Mutations in a minibinder against a bacterial DUF2635 domain-containing protein

The target is a bacterial DUF2635 domain-containing protein.

Target sequence: MKVLAAKGLKCPMEGKPRTYIPDSGEPVEVSDGSTYYRRLIADGSLVLEAQDSSSAIEQKSEQKPTEKDKGGRK

Starting binder sequence: SAEYYAPEYLEVFAEEKDNNMFRSVINVILDVDSREILEEALRSAEKYMKTAKPAKKAALAEIRDVIRRLIAAQ

All structures and outcomes here are computed, so each change in binding is a prediction and not a measurement.

1. Asn20Ser, in a binder loop, is predicted to be neutral. The starting design has no reliably modelled position on the target, so there are no earlier contacts to compare. The shorter serine lies against target Lys10, but this brings no advantage, and the starting sequence remains the working design.

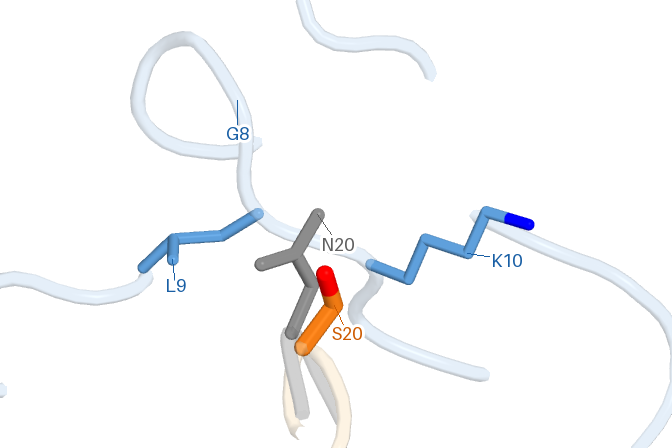
Binder mutation Asn20Ser beside target Gly8, Leu9 and Lys10, with the old side chain gray, the new one orange and target residues blue, as in all close-ups. Throughout, dashed lines are the polar contacts of just the one model drawn; the description keeps to bonds found in a majority of the models.

2. Tyr9Met, in the binder's first helix, leaves predicted binding unchanged. A flexible, nonpolar side chain replaces an aromatic ring and its hydroxyl, but neither version docks convincingly. The comparison therefore says little about what this position needs, and Tyr9 stays.

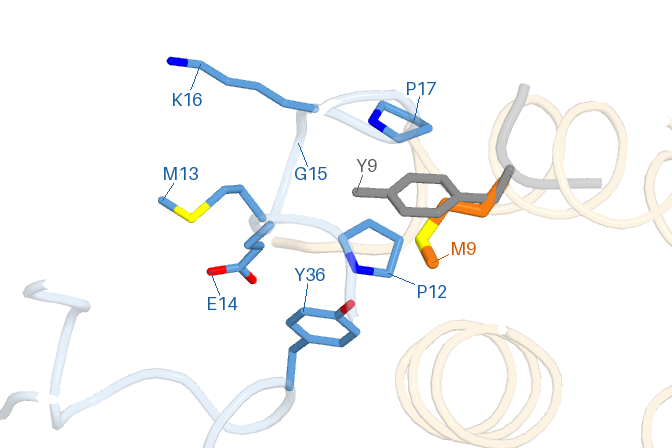
Binder mutation Tyr9Met with target residues Pro12 to Pro17 and Tyr36.

3. Tyr4Leu, in the loop at the binder's N-terminus, ranks far higher. The binder, previously without a dependable placement, now takes a defined position, with Leu4 resting against target Glu14 and Tyr36. A compact aliphatic side chain probably fits between the glutamate's carbon stem and the tyrosine ring better than a bulky aromatic one does. This mutant becomes the working design.

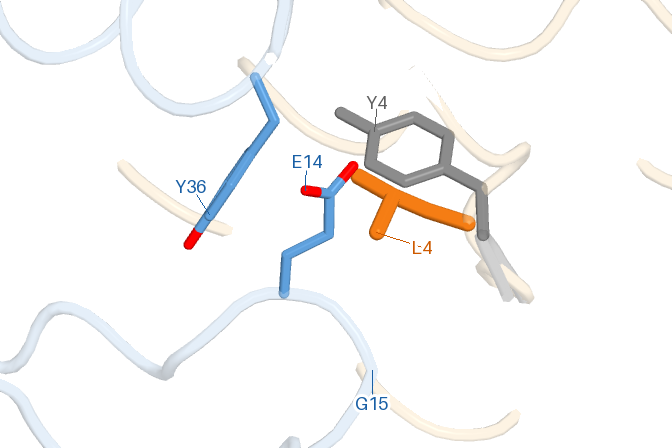
Binder mutation Tyr4Leu near target Glu14, Gly15 and Tyr36, with the old binder superimposed on the new pose.

4. Tyr9Trp, in the first helix, is predicted to be strongly deleterious. In the working design, Tyr9 lies against target Pro12 and Pro17 and hydrogen-bonds to the backbone of Met13 and Gly15. With tryptophan, the binder can no longer be placed with confidence. The larger ring system probably cannot nestle between the prolines while reproducing those hydrogen bonds. Tyr9 is retained.

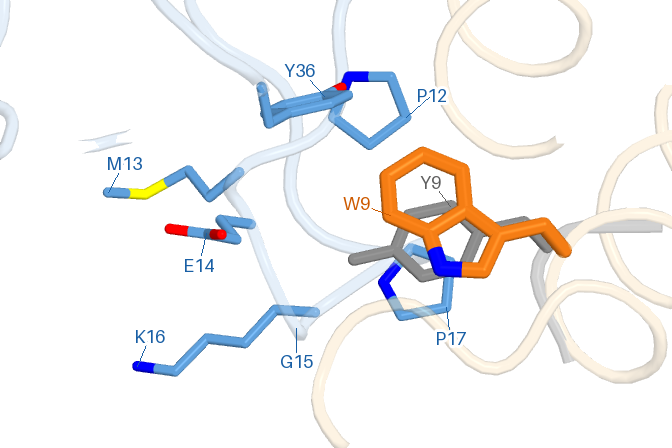
Binder mutation Tyr9Trp with target residues Pro12 to Pro17 and Tyr36.

5. Leu30Phe, in the binder's second helix, ranks about level with the working design. Leu30 leans on target Arg39 and also hydrogen-bonds to it through its own backbone. Phenylalanine keeps the side-chain contact but not the hydrogen bond. Either nonpolar group appears adequate beside the long arginine side chain, and Leu30 stays.

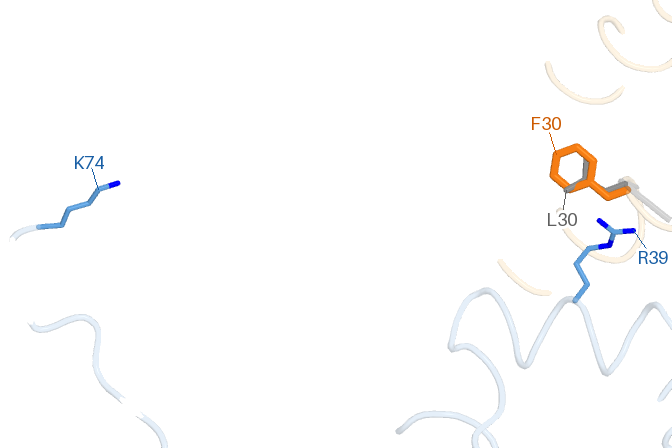
Binder mutation Leu30Phe with target Arg39 and Lys74.

6. Phe22Ile, also in the second helix, is expected to hurt binding. Neither side chain makes a persistent contact with the target. Elsewhere, binder Asp18 gains a salt bridge to target Lys10, while binder Asp31 loses its hydrogen bond to target Thr35. The effect is presumably indirect, perhaps through the way a β-branched residue alters the binder's own packing. The mutation is dropped.

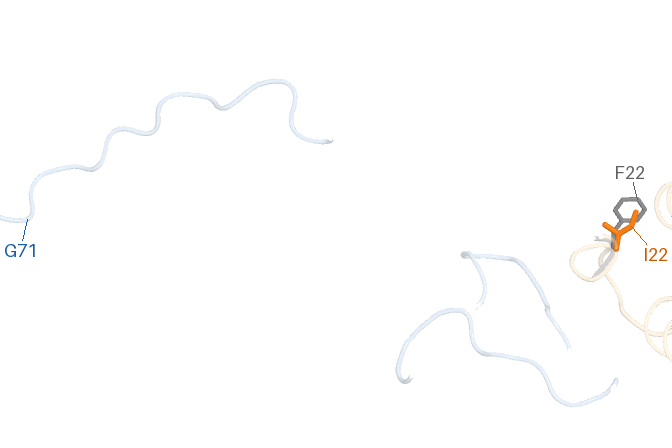
Binder mutation Phe22Ile with target Gly71.

7. Leu4Phe, in the N-terminal loop, gives weaker predicted binding. Phenylalanine touches the same target residues as leucine, Glu14 and Tyr36, but binder Tyr9 loses its hydrogen bond to the backbone of target Met13. A rigid ring here may nudge the first helix out of place. Both aromatic residues tried at position 4 fare worse than leucine, which remains in the working design.

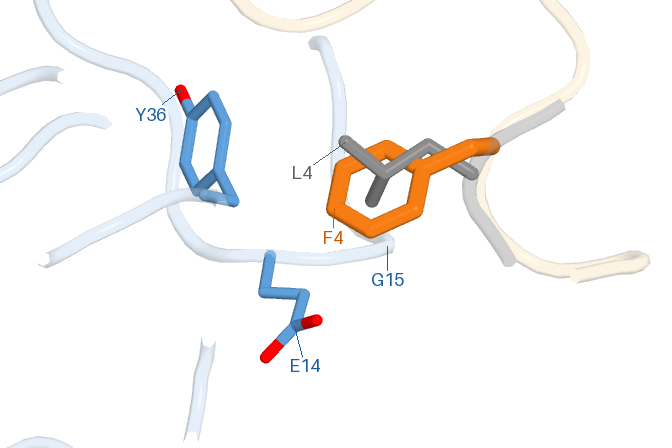
Binder mutation Leu4Phe near target Glu14, Gly15 and Tyr36.

8. Asp18Trp, in the loop between the first two helices, ranks far lower. Asp18 only grazes target Lys10, yet with tryptophan the binder has no trustworthy docked position. So slight a contact does not explain the size of the loss. One possibility is that a large hydrophobic residue disturbs a loop suited to a small, charged one. Asp18 is kept.

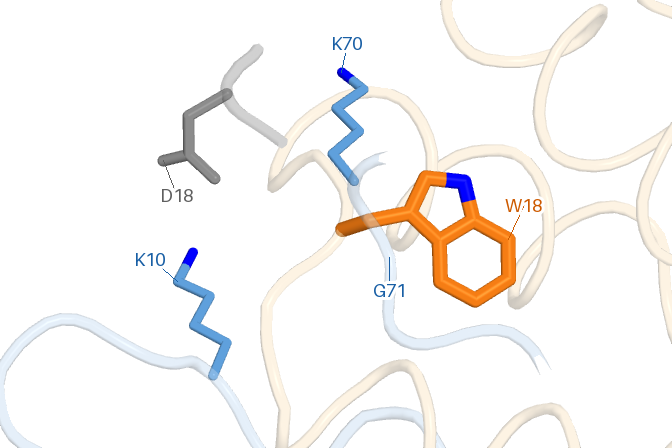
Binder mutation Asp18Trp with target Lys10, Lys70 and Gly71, the mutant superimposed on the earlier design's pose.

9. Ser24Ala, in the second helix, is predicted to be beneficial. Ser24 hydrogen-bonds to the backbone of target Lys10 and sits against Pro12. Alanine gives up the hydrogen bond and keeps the proline contact. Its methyl group may suit that nonpolar ring better, and alanine also favors a helix more than serine does. Ala24 joins Leu4 in the working design.

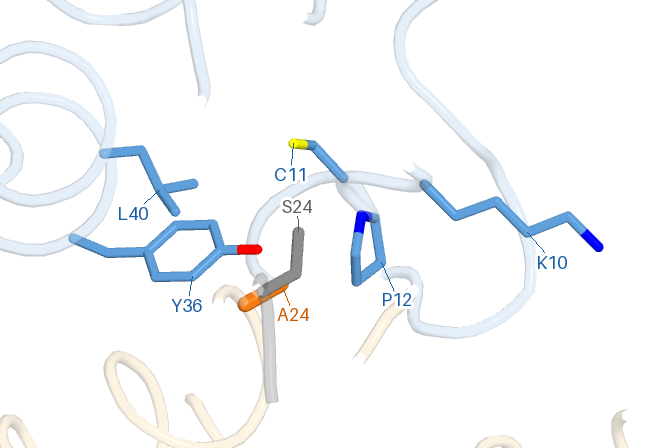
Binder mutation Ser24Ala with target Lys10, Cys11, Pro12, Tyr36 and Leu40.

10. Asp31Ser, further along the second helix, greatly improves predicted binding. Asp31 touches target Thr35 and Tyr36, hydrogen-bonds to Thr35 and forms a salt bridge with Arg39, but it also places a negative charge close to target Glu14. Serine retains only the contact with Tyr36. Relief of the repulsion, and of the cost of stripping water from a carboxylate, probably outweighs the lost polar interactions. Ser31 is carried forward with Leu4 and Ala24.

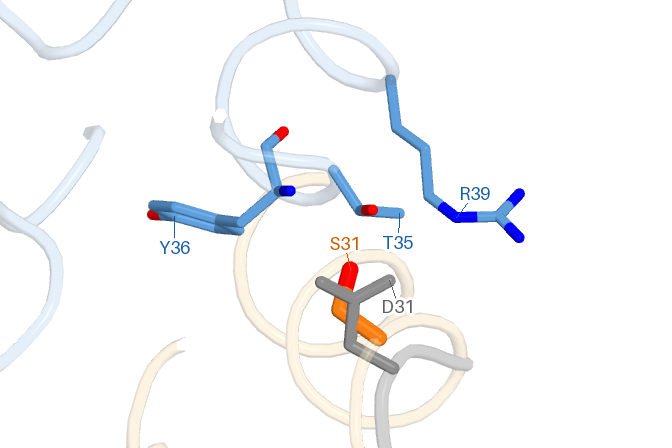
Binder mutation Asp31Ser with target Thr35, Tyr36 and Arg39.

11. Arg23Lys, in the second helix, reduces predicted binding. Arg23 lies along target Leu9, forms a salt bridge with Asp43, and hydrogen-bonds to Ser45 and the Asp43 backbone. Lysine keeps only the bond to that backbone. Binder Ser31 also trades its contact with target Tyr36 for a hydrogen bond to Arg39. Positive charge alone seems insufficient here, since arginine's broad guanidinium group can engage several partners at once. Arg23 stays.

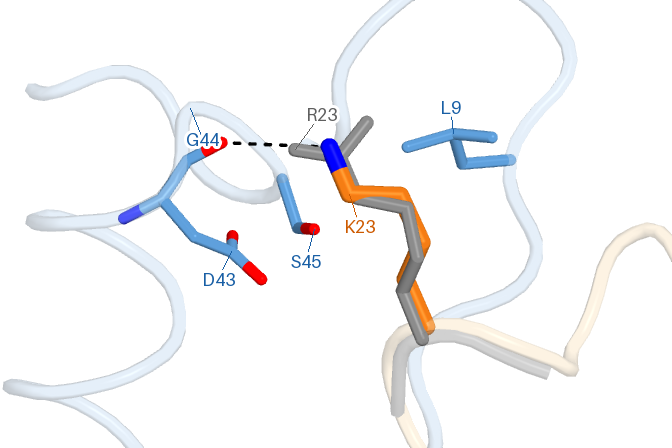
Binder mutation Arg23Lys with target Leu9, Asp43, Gly44 and Ser45.

12. Tyr9Asn, in the first helix, gives much weaker predicted binding. Asparagine still touches target Pro17, but loses Pro12 and the hydrogen bonds to the Met13 and Gly15 backbone. Binder Tyr5 now meets Pro17, binder Asn20 replaces Arg23 against target Leu9, and binder Ser31 leaves Tyr36. With tryptophan also unfavorable once the binder is docked, the site appears to need tyrosine's particular reach and shape. Tyr9 is kept.

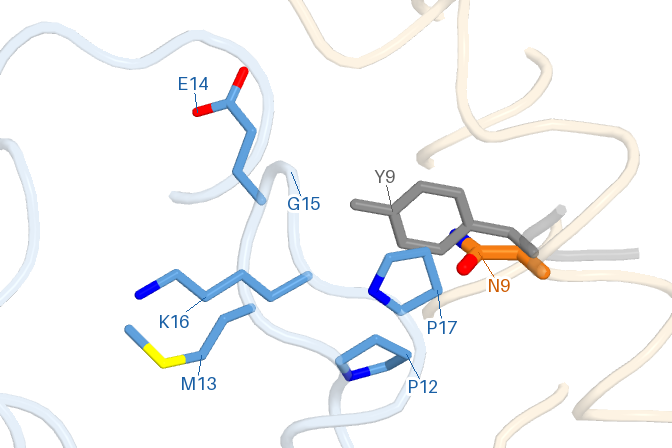
Binder mutation Tyr9Asn with target residues Pro12 to Pro17.

13. Asn27Glu, in the second helix, is expected to hurt binding severely. Asn27 fits against target Tyr36, Arg39 and Leu40 and hydrogen-bonds to Asp43. Glutamate still touches Arg39 and Leu40, but loses Tyr36 and presses a negative charge against Asp43. The likely cause is that an amide able to donate a hydrogen bond has become a carboxylate that repels the same partner. Asn27 remains.

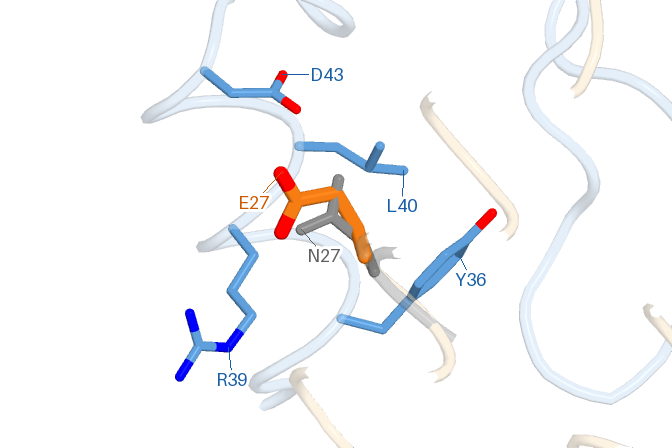
Binder mutation Asn27Glu with target Tyr36, Arg39, Leu40 and Asp43.

14. Glu8Gln, in the first helix, ranks far lower. Glu8 rests on target Pro17, whereas glutamine hardly reaches it, and binder Asn27 and Ser31 both lose contact with target Tyr36. The two side chains are similar in size and no salt bridge is lost, so the contacts explain the result only partly. The negative charge may help orient the binder near target Arg18. The working design keeps Glu8.

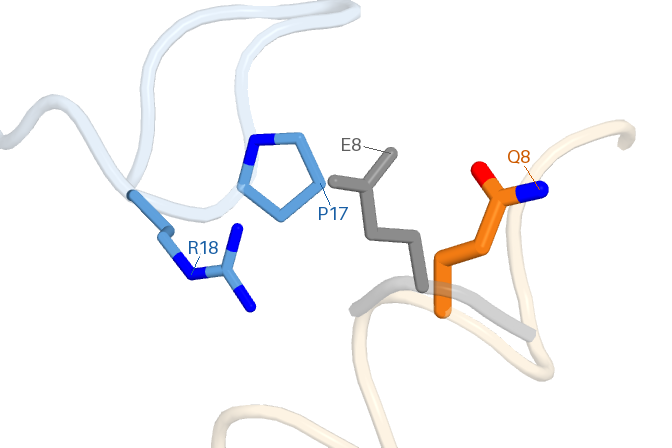
Binder mutation Glu8Gln with target Pro17 and Arg18.

15. Val12Met, in the first helix, is predicted to be highly deleterious. Val12 sits against target Pro17 and Arg18, and methionine keeps both while extending to Tyr20. Binder Ala2 also gains a contact with target Tyr36. However, binder Leu4 loses Glu14, Tyr9 loses its hydrogen bond to the Gly15 backbone, and Ala24 loses Pro12. The longer side chain probably shifts the binder at the expense of better-fitting contacts. Val12 stays.

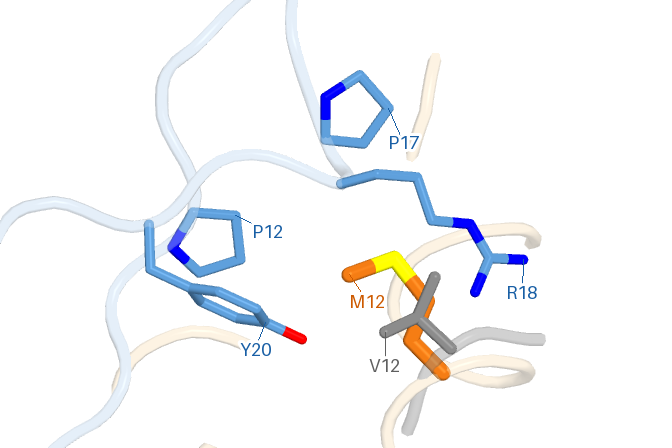
Binder mutation Val12Met with target Pro12, Pro17, Arg18 and Tyr20.

16. Ala2Val, in the N-terminal loop, leaves predicted binding essentially unchanged. Neither residue engages the target consistently, so the added nonpolar bulk apparently has no surface to settle on. The mutation is not adopted.

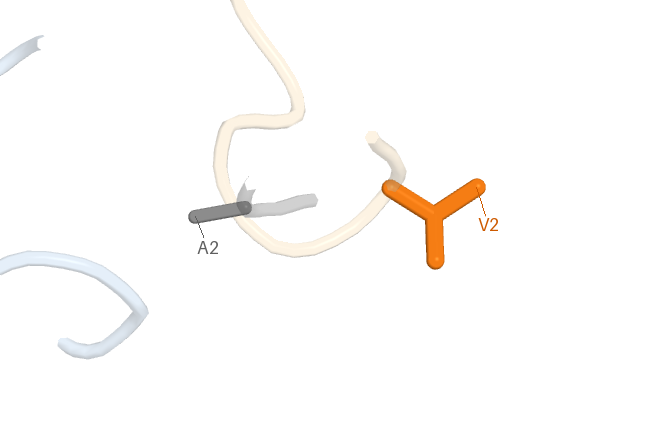
Binder mutation Ala2Val, with the old binder superimposed on the new pose and no target residue near enough to draw.

The best design overall is Tyr4Leu+Ser24Ala+Asp31Ser. It ranks far higher than the starting design and has a confidently predicted interface.

Final binder sequence: SAELYAPEYLEVFAEEKDNNMFRAVINVILSVDSREILEEALRSAEKYMKTAKPAKKAALAEIRDVIRRLIAAQ

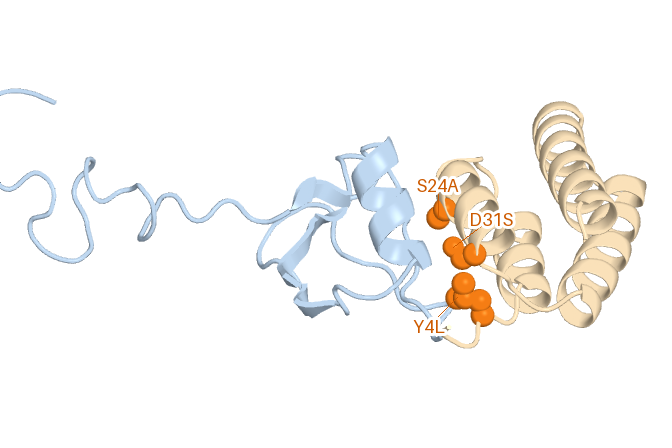
The whole final complex, with the target pale blue, the binder pale orange and the side chains that differ from the start as orange spheres.

The predictions favor a binder that fits closely against both the target loop from Gly8 to Tyr20 and the helical surface from Tyr36 to Asp43. On the loop side, they favor tyrosine at binder position 9, where it touches target Pro12 and Pro17 and hydrogen-bonds to the backbone between them. Glutamate at 8 and a compact valine at 12 also cover Pro17, while leucine at 4 spans target Glu14 and Tyr36. Binder Glu15 and Glu16 form salt bridges with target Arg18 and Lys10, respectively, and binder Met21 and Val28 meet Pro12 and Tyr36, although none of these four positions was varied. Binder Asn20 hydrogen-bonds to the backbone of target Gly8 and Lys10, but was mutated only before the binder had a defined position.

Along the binder's second helix, the predictions favor arginine at 23 and a neutral amide at 27, both engaging target Asp43. They prefer small, uncharged residues at 24 and 31, against target Pro12 and Tyr36, while position 30 accepts leucine or phenylalanine beside target Arg39. They disfavor acidic side chains facing target Glu14 or Asp43, aromatic rings at binder position 4, and extra bulk at 9, 12 or 18. Replacing binder Phe22 with isoleucine is also unfavorable, despite its lack of a lasting target contact. At this site, good fit and the absence of like-charge repulsion appear to matter more than additional contacts.